Designing a minibinder against a terminase small subunit

The target was a terminase small subunit, or possibly one domain of it, with this sequence: MSEEYSERFDQLRKNRVEVSYHKYGPARKNYKTGNVQALPSMERCIEKYNSTGNTEYLVDAANYLMFEFMYPQHPKAHFKATDSKDSAGIVGISVKEMEDLKNEQY

The site was a mostly helical surface where lysines and arginines lay among tyrosines and a few acidic residues, with polar loop residues at its edges. The starting design was a minibinder of 72 residues: NSGGMSPEELAELAEQINQVELDVFDAEQIYQNALEKEKKGGATPEEVEKARSMYENFQQELSELRAARAQA

In silico complex, binder last:
Amino acid sequence: MSEEYSERFDQLRKNRVEVSYHKYGPARKNYKTGNVQALPSMERCIEKYNSTGNTEYLVDAANYLMFEFMYPQHPKAHFKATDSKDSAGIVGISVKEMEDLKNEQY
Amino acid sequence: NSGGMSPEELAELAEQINQVELDVFDAEQIYQNALEKEKKGGATPEEVEKARSMYENFQQELSELRAARAQA
Repeated sequence: MSEEYSERFDQLRKNRVEVSYHKYGPARKNYKTGNVQALPSMERCIEKYNSTGNTEYLVDAANYLMFEFMYPQHPKAHFKATDSKDSAGIVGISVKEMEDLKNEQY
Repeated sequence: NSGGMSPEELAELAEQINQVELDVFDAEQIYQNALEKEKKGGATPEEVEKARSMYENFQQELSELRAARAQA
């Protein structure tokens, strides 16, 4: 089991998606056209977290990031891993090979 | 509300206000989008009115919560 994951965070995030669906309808309806923007809403959640310490706002911010990922507004939006398929930061080593190195020592 | 609010009730009210402020922001965007779609023939007057009502309802809720806080 990895300490790098929070199942509690994921479940809370899913619960908050259901709340958003109830309030505003499906995310696709709201975000696909680009006139309703998820990132400004995410930024306001971060501001509320900074002022209150309430981590629920982090859960909401993550959902807005997910909505932007699903329905990106940037005209050049694409997914490209920053550690390329040829190197996990090391030329000539595959992602599988890098995972094998981590499992052995680090 | 006789006797005022406990510190716990005041904290809950502050969190409600924070949440409804976010709801107002989202609802405003949804309403503006409905207005833009109407200009292009992509939304009915009924769809625009639904979005307007939602925005106005959240604005009214925020006003009421702020009034409750001011009375505490």

Every structure and outcome described here came from a model's prediction rather than from an experiment.

The binder met the target mainly through its first helix. Early in that helix, binder E15, N18 and E21 made polar contacts in the region of target K48, N54 and Y57. In the middle, binder L22 and F25 lay against target R44 and its neighbours, while binder D23 and D26 reached target Y24. Further along, binder Q29, I30 and N33 gathered around target V36. From the second helix, binder M54 also touched target Y24. Each mutant was made from the best design so far, the incumbent, and compared with it.

According to the structural model, N33->S greatly decreased binding to the target. Binder N33 had hydrogen-bonded to target N35 and rested against target N35 and V36. Serine has a shorter reach, which may have mattered in this design, but the mutant could not be placed reliably, so there were no new contacts to inspect.

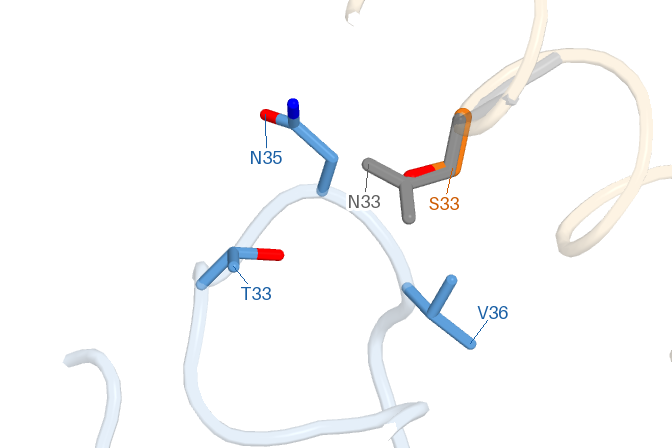
N33->S laid onto the incumbent's pose, with the old side chain in gray, the new one in orange, and target T33, N35 and V36 in blue. Throughout, dashed lines are the polar contacts of just the one model drawn; the description keeps to bonds found in a majority of the models.

Predicted binding after Q19->R + E21->K was far worse than that of the incumbent. Binder Q19 had only grazed the target, whereas binder E21 had formed a salt bridge with target K48. No dependable complex emerged. A lysine facing K48 would have turned attraction into repulsion, although this mutant alone could not separate the two replacements.

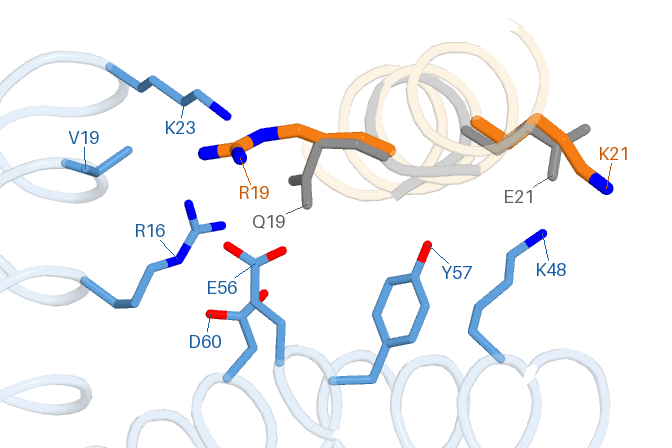
Q19->R + E21->K overlaid on the incumbent's pose, near target R16, K23, K48, E56, Y57 and D60.

Next Q19->R was evaluated alone, and the result was predicted to be a tighter binder than the incumbent. Where glutamine had made little contact, binder R19 formed salt bridges with target E56 and D60 and lay against target Y57. These gains apparently outweighed the nearby positive charge of target R16 and the loss of a hydrogen bond from binder E15 to target N54. The comparison also pointed to E21->K as the harmful part of the previous pair. Q19->R was carried forward.

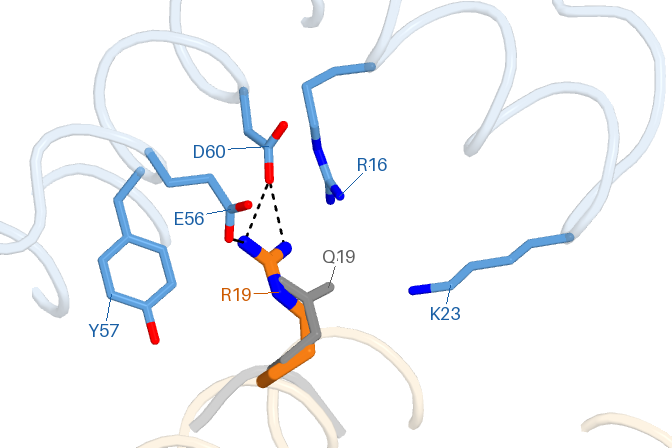
Q19->R with target R16, K23, E56, Y57 and D60.

Computed affinity for the target after R19->D + I30->V was sharply reduced. Binder R19 had paired with target E56 and D60, and binder I30 had nestled against target Y24, N30 and V36. The model found no convincing placement. An acid facing acids was a plausible cause, but the smaller side chain at position 30 could have contributed.

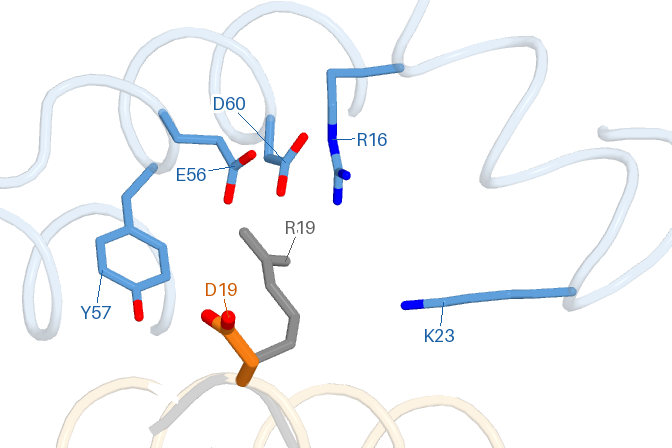
R19->D laid onto the incumbent's pose, among target R16, K23, E56, Y57 and D60.

With I30->V + N33->V, the modelled hold of the binder on the target loosened. Binder V30, a carbon shorter than isoleucine, only brushed target Y24, N30 and V36. Binder V33 still touched target N35 and V36, but its side chain could not hydrogen-bond to N35. Either loss may have mattered, and new hydrogen bonds from binder E15 to target N54 and from the backbone of binder D23 to target Y24 evidently did not compensate.

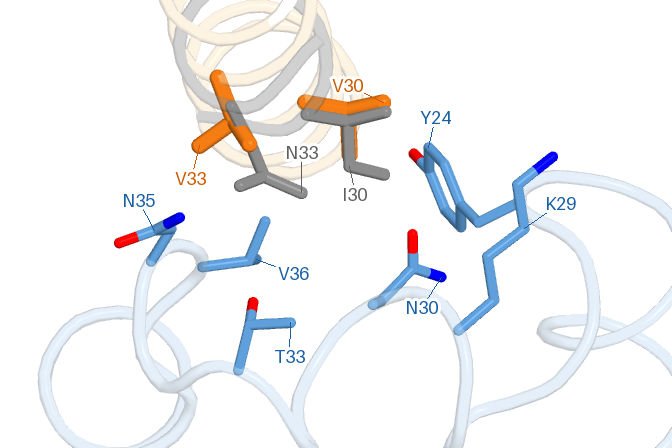
I30->V + N33->V with target Y24, N30, N35 and V36.

In the structural model, F25->W decreased binding to the target. The tryptophan lay against target P40, S41 and R44, just as binder F25 had, so the contacts did not explain the decline. The larger ring may simply have fitted that surface less well.

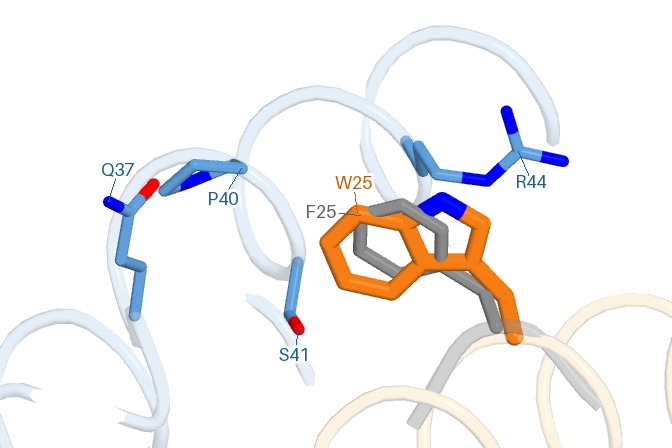
F25->W beside target Q37, P40, S41 and R44.

Binding after N18->S + R19->E was predicted to be much worse than that of the incumbent. Binder N18 had leaned on target K48 and hydrogen-bonded to it, and binder R19 had engaged target E56 and D60. The mutant had no trustworthy bound arrangement. Serine may have fallen short of the lysine and glutamate may have been repelled by the acids, but their shares could not be told apart.

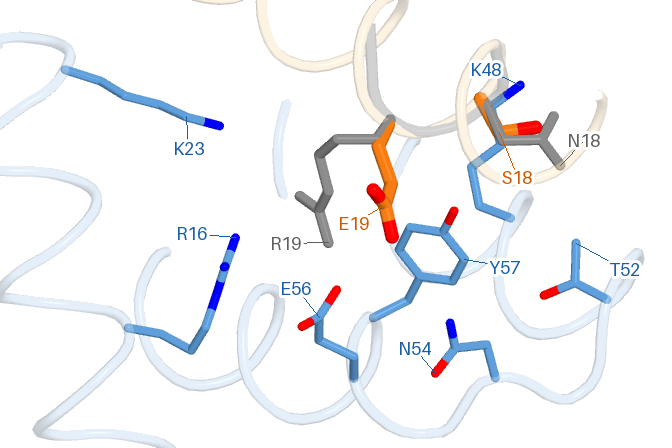
N18->S + R19->E overlaid on the incumbent's pose, near target R16, K48, E56 and Y57.

The replacement R19->D was then evaluated alone, and the result was predicted to be a far looser binder than the incumbent. Again the model settled on no complex, showing that this replacement did the damage even without I30->V. The order of arginine above glutamine above aspartate suggested that binder position 19 responded more to target E56 and D60 than to target R16 and K23.

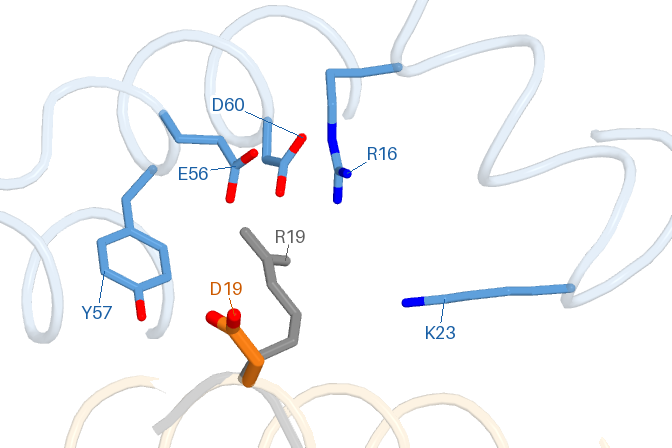
R19->D set on the incumbent's pose, with target R16, K23, E56, Y57 and D60.

Predicted affinity after N33->S, now made in the design carrying R19, improved. Binder S33 hydrogen-bonded to the backbone of target N35 and stayed against that residue, although both it and binder I30 lost their packing with target V36. The same replacement had fared very badly in the starting design. Perhaps R19 anchored the helix well enough for a short side chain to settle against the loop, though the contacts did not establish this. N33->S was kept alongside Q19->R.

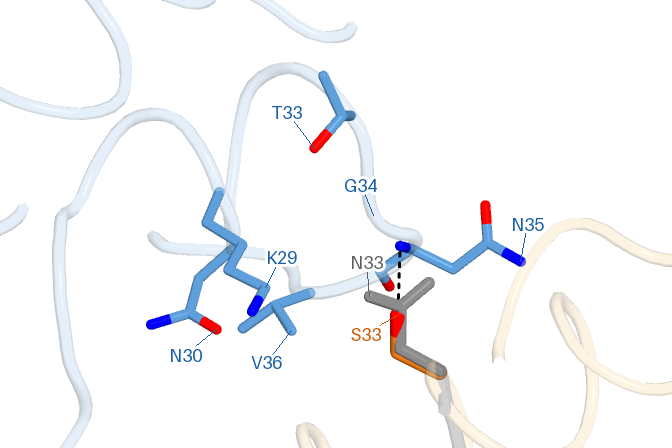
N33->S with target T33, G34, N35 and V36.

With N18->K, the binder's predicted hold on the target loosened drastically. Binder N18 had been a hydrogen-bond partner of target K48. A charged lysine cannot accept such a bond and would have brought like charges together, which may be why the mutant found no reliable placement.

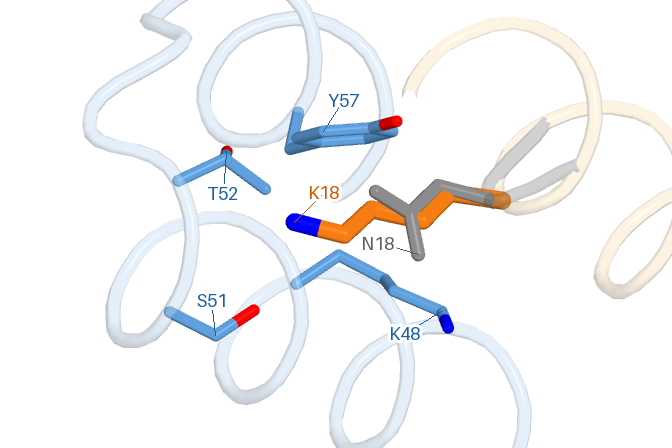
N18->K laid onto the incumbent's pose, near target K48, S51, T52 and Y57.

According to the model, I30->Y strongly decreased binding to the target. The tyrosine touched target Y24 and N30, as binder I30 had, so the contacts alone gave no explanation. One possibility was that a long, flat ring sat poorly in a space suited to a compact, branched side chain.

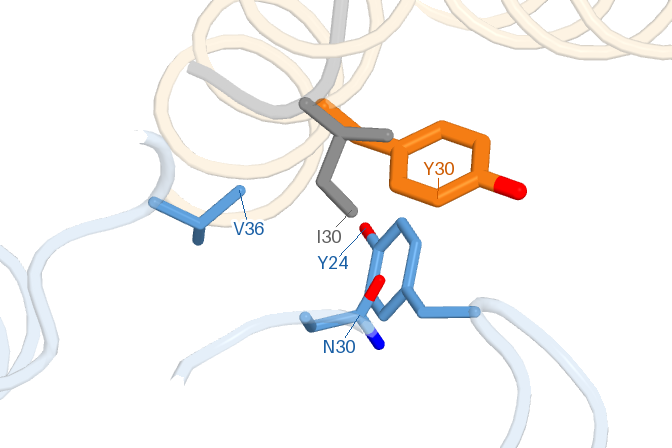
I30->Y beside target Y24, N30 and V36.

Computed binding after Q29->D + I30->N was far worse than that of the incumbent. Binder Q29 had rested on target V36 and hydrogen-bonded to target S41 and the backbone of target Q37, while binder I30 had supplied nonpolar contact with target Y24 and N30. The mutant's position was left uncertain. Aspartate lacks glutamine's reach and donor group, and asparagine is much more polar than isoleucine, so either could have been responsible.

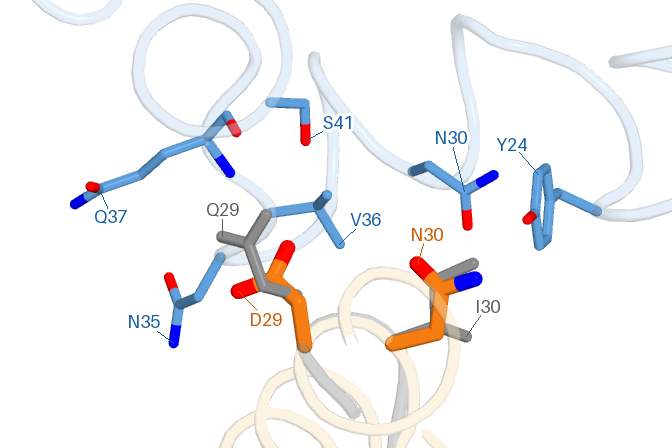
Q29->D + I30->N overlaid on the incumbent's pose, with target Y24, N30, V36, Q37 and S41.

When L22->Y was evaluated, the mutant was predicted to be a much looser binder than the incumbent. Binder L22 had sat among target R44, K48 and Y57, where the carbon stems of arginine and lysine can offer a nonpolar surface despite their charged tips. No credible complex was obtained, and tyrosine was probably too bulky for that space.

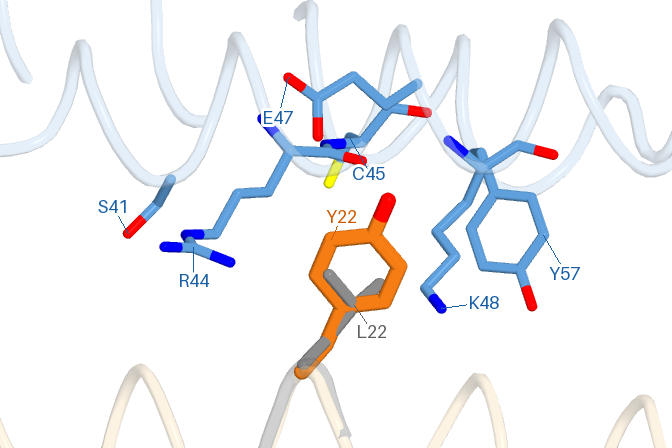
L22->Y set on the incumbent's pose, among target R44, C45, K48 and Y57.

Expected affinity for the target after E21->H was greatly reduced. Binder E21 had made a salt bridge with target K48, which a mostly neutral histidine would not preserve, and the mutant could not be positioned with confidence. Together with E21->K, this suggested that the negative charge itself was valuable here.

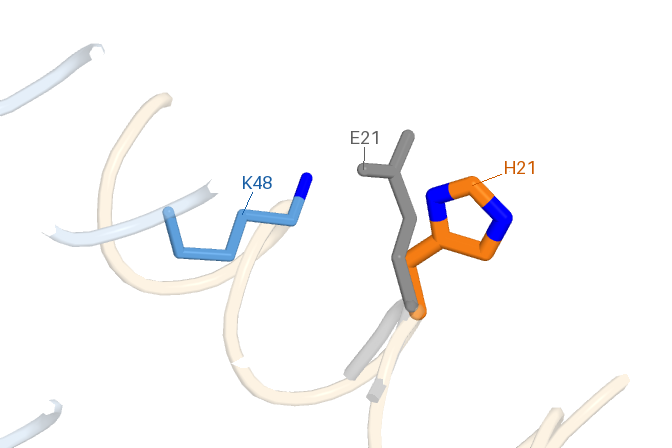
E21->H laid onto the incumbent's pose, next to target K48.

With E15->G + D23->K, the modelled hold on the target loosened severely. In the incumbent, binder E15 had hydrogen-bonded to target N54, and binder D23 had made a salt bridge with target K23 and a hydrogen bond to target Y24. The mutant yielded no dependable contacts. Lysine may have repelled K23, while glycine removed a side chain and may have destabilized the helix, but neither replacement was tested alone.

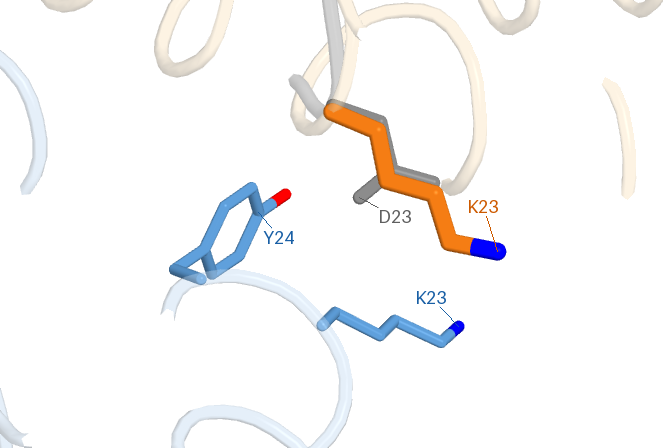
D23->K with target K23 and Y24.

The structural model indicated that D26->F + Q29->T greatly decreased binding. Binder D26 had lain against target Y24 and hydrogen-bonded to target S41 and Y64, and binder Q29 had bonded to target S41 and the Q37 backbone. No clear bound state was found. Phenylalanine cannot stand in for a carboxylate among hydroxyl groups, and threonine is shorter than glutamine, so either might have broken this polar network.

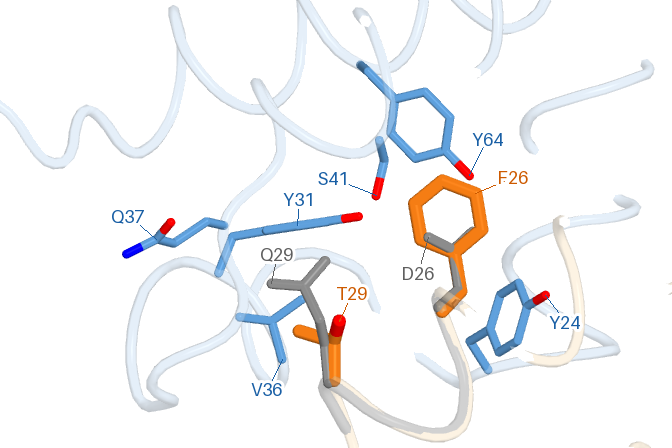
D26->F + Q29->T overlaid on the incumbent's pose, near target Y24, V36, Q37, S41 and Y64.

Predicted binding after Q29->Y was far poorer than that of the incumbent. Binder Q29 had fitted between target V36, Q37 and S41, and the mutant could not be reliably placed. A rigid ring presumably could not reproduce the hydrogen bonds of a slender, flexible amide. Unlike the earlier pairs, this mutant showed that position 29 was sensitive by itself.

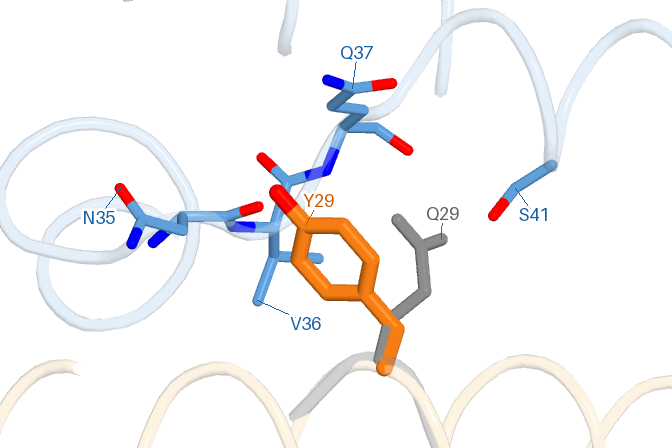
Q29->Y set on the incumbent's pose, with target N35, V36, Q37 and S41.

The pair E36->K + K37->Q was evaluated next, and the result was predicted to be a tighter binder than the incumbent. Binder residue 36 only skimmed target N35 before and after. Binder K37 had hydrogen-bonded to the backbone of target T33, whereas binder Q37 rested against that residue. Elsewhere, binder S33 gained a hydrogen bond to target T33, and binder Q29 gained packing with target Q37 while losing its bond to target S41. The helix may have seated better along the loop, but neither replacement could be credited alone. Both were carried forward.

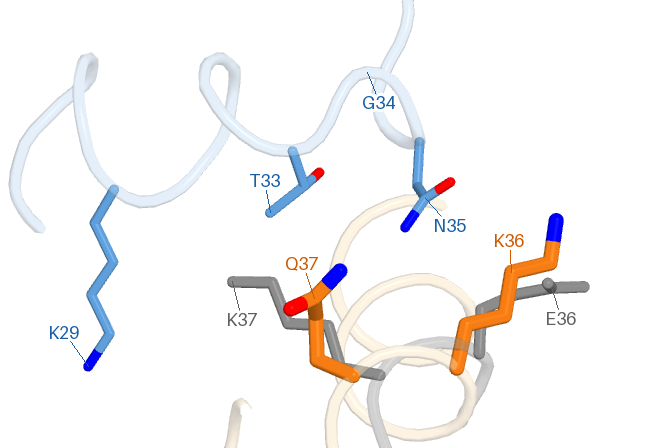
E36->K + K37->Q with target K29, T33, G34 and N35.

Computed affinity for the target after G3->S was essentially unchanged. Binder residue 3 lay in a loop near the start of the chain and made no lasting target contact as either glycine or serine, which probably explained the indifference. The incumbent was retained.

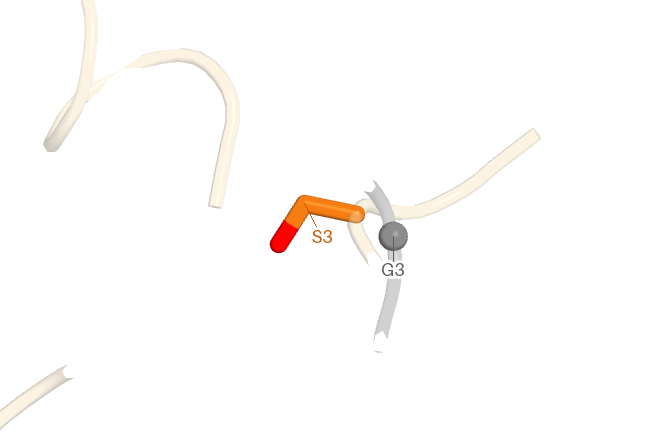
G3->S, with no target residue close enough to be drawn.

The best design overall carried Q19->R + N33->S + E36->K + K37->Q. It was predicted to bind far better than the start, and its interface was modelled with confidence. Its sequence was: NSGGMSPEELAELAEQINRVELDVFDAEQIYQSALKQEKKGGATPEEVEKARSMYENFQQELSELRAARAQA

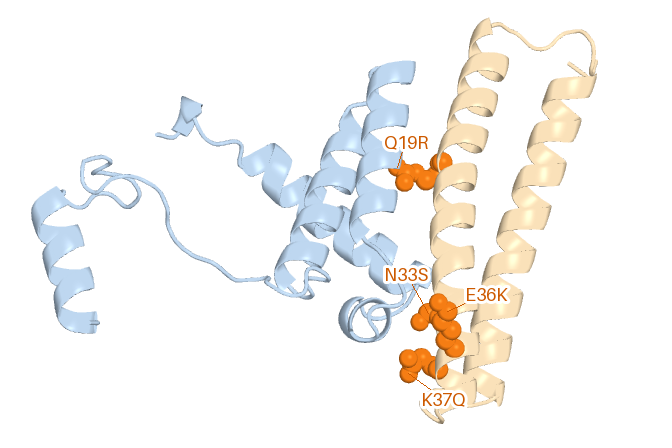
The whole final complex, with the target in pale blue, the binder in pale orange and the side chains that differ from the start as orange spheres.

Taken together, the predictions favored a helix whose charges matched the target locally. That meant arginine at binder position 19 for target E56 and D60, glutamate at 21 and a neutral amide at 18 for target K48, and aspartate at 23 for target K23. They favored nonpolar side chains of particular sizes: leucine at binder position 22 among target R44, K48 and Y57, phenylalanine at 25 over target P40, S41 and R44, and isoleucine at 30 against target Y24, N30 and V36. Hydrogen bonds came from binder D26 to target S41 and Y64, and from binder Q29 to the backbone of target Q37. The evidence for binder D23 and D26 was less direct, since they were changed only in pairs.

Beside the target loop around T33 and N35, the predictions favored serine at binder position 33, but only once R19 was present, and lysine at 36 together with glutamine at 37. In the second helix, binder E47 formed a salt bridge with target K29 and binder M54 touched target Y24, though neither was varied. The changes to avoid in the binder, as far as the model showed, were an acid at 19, a lysine at 18, loss of the acid at 21, and larger aromatic side chains at 22, 25, 29 or 30.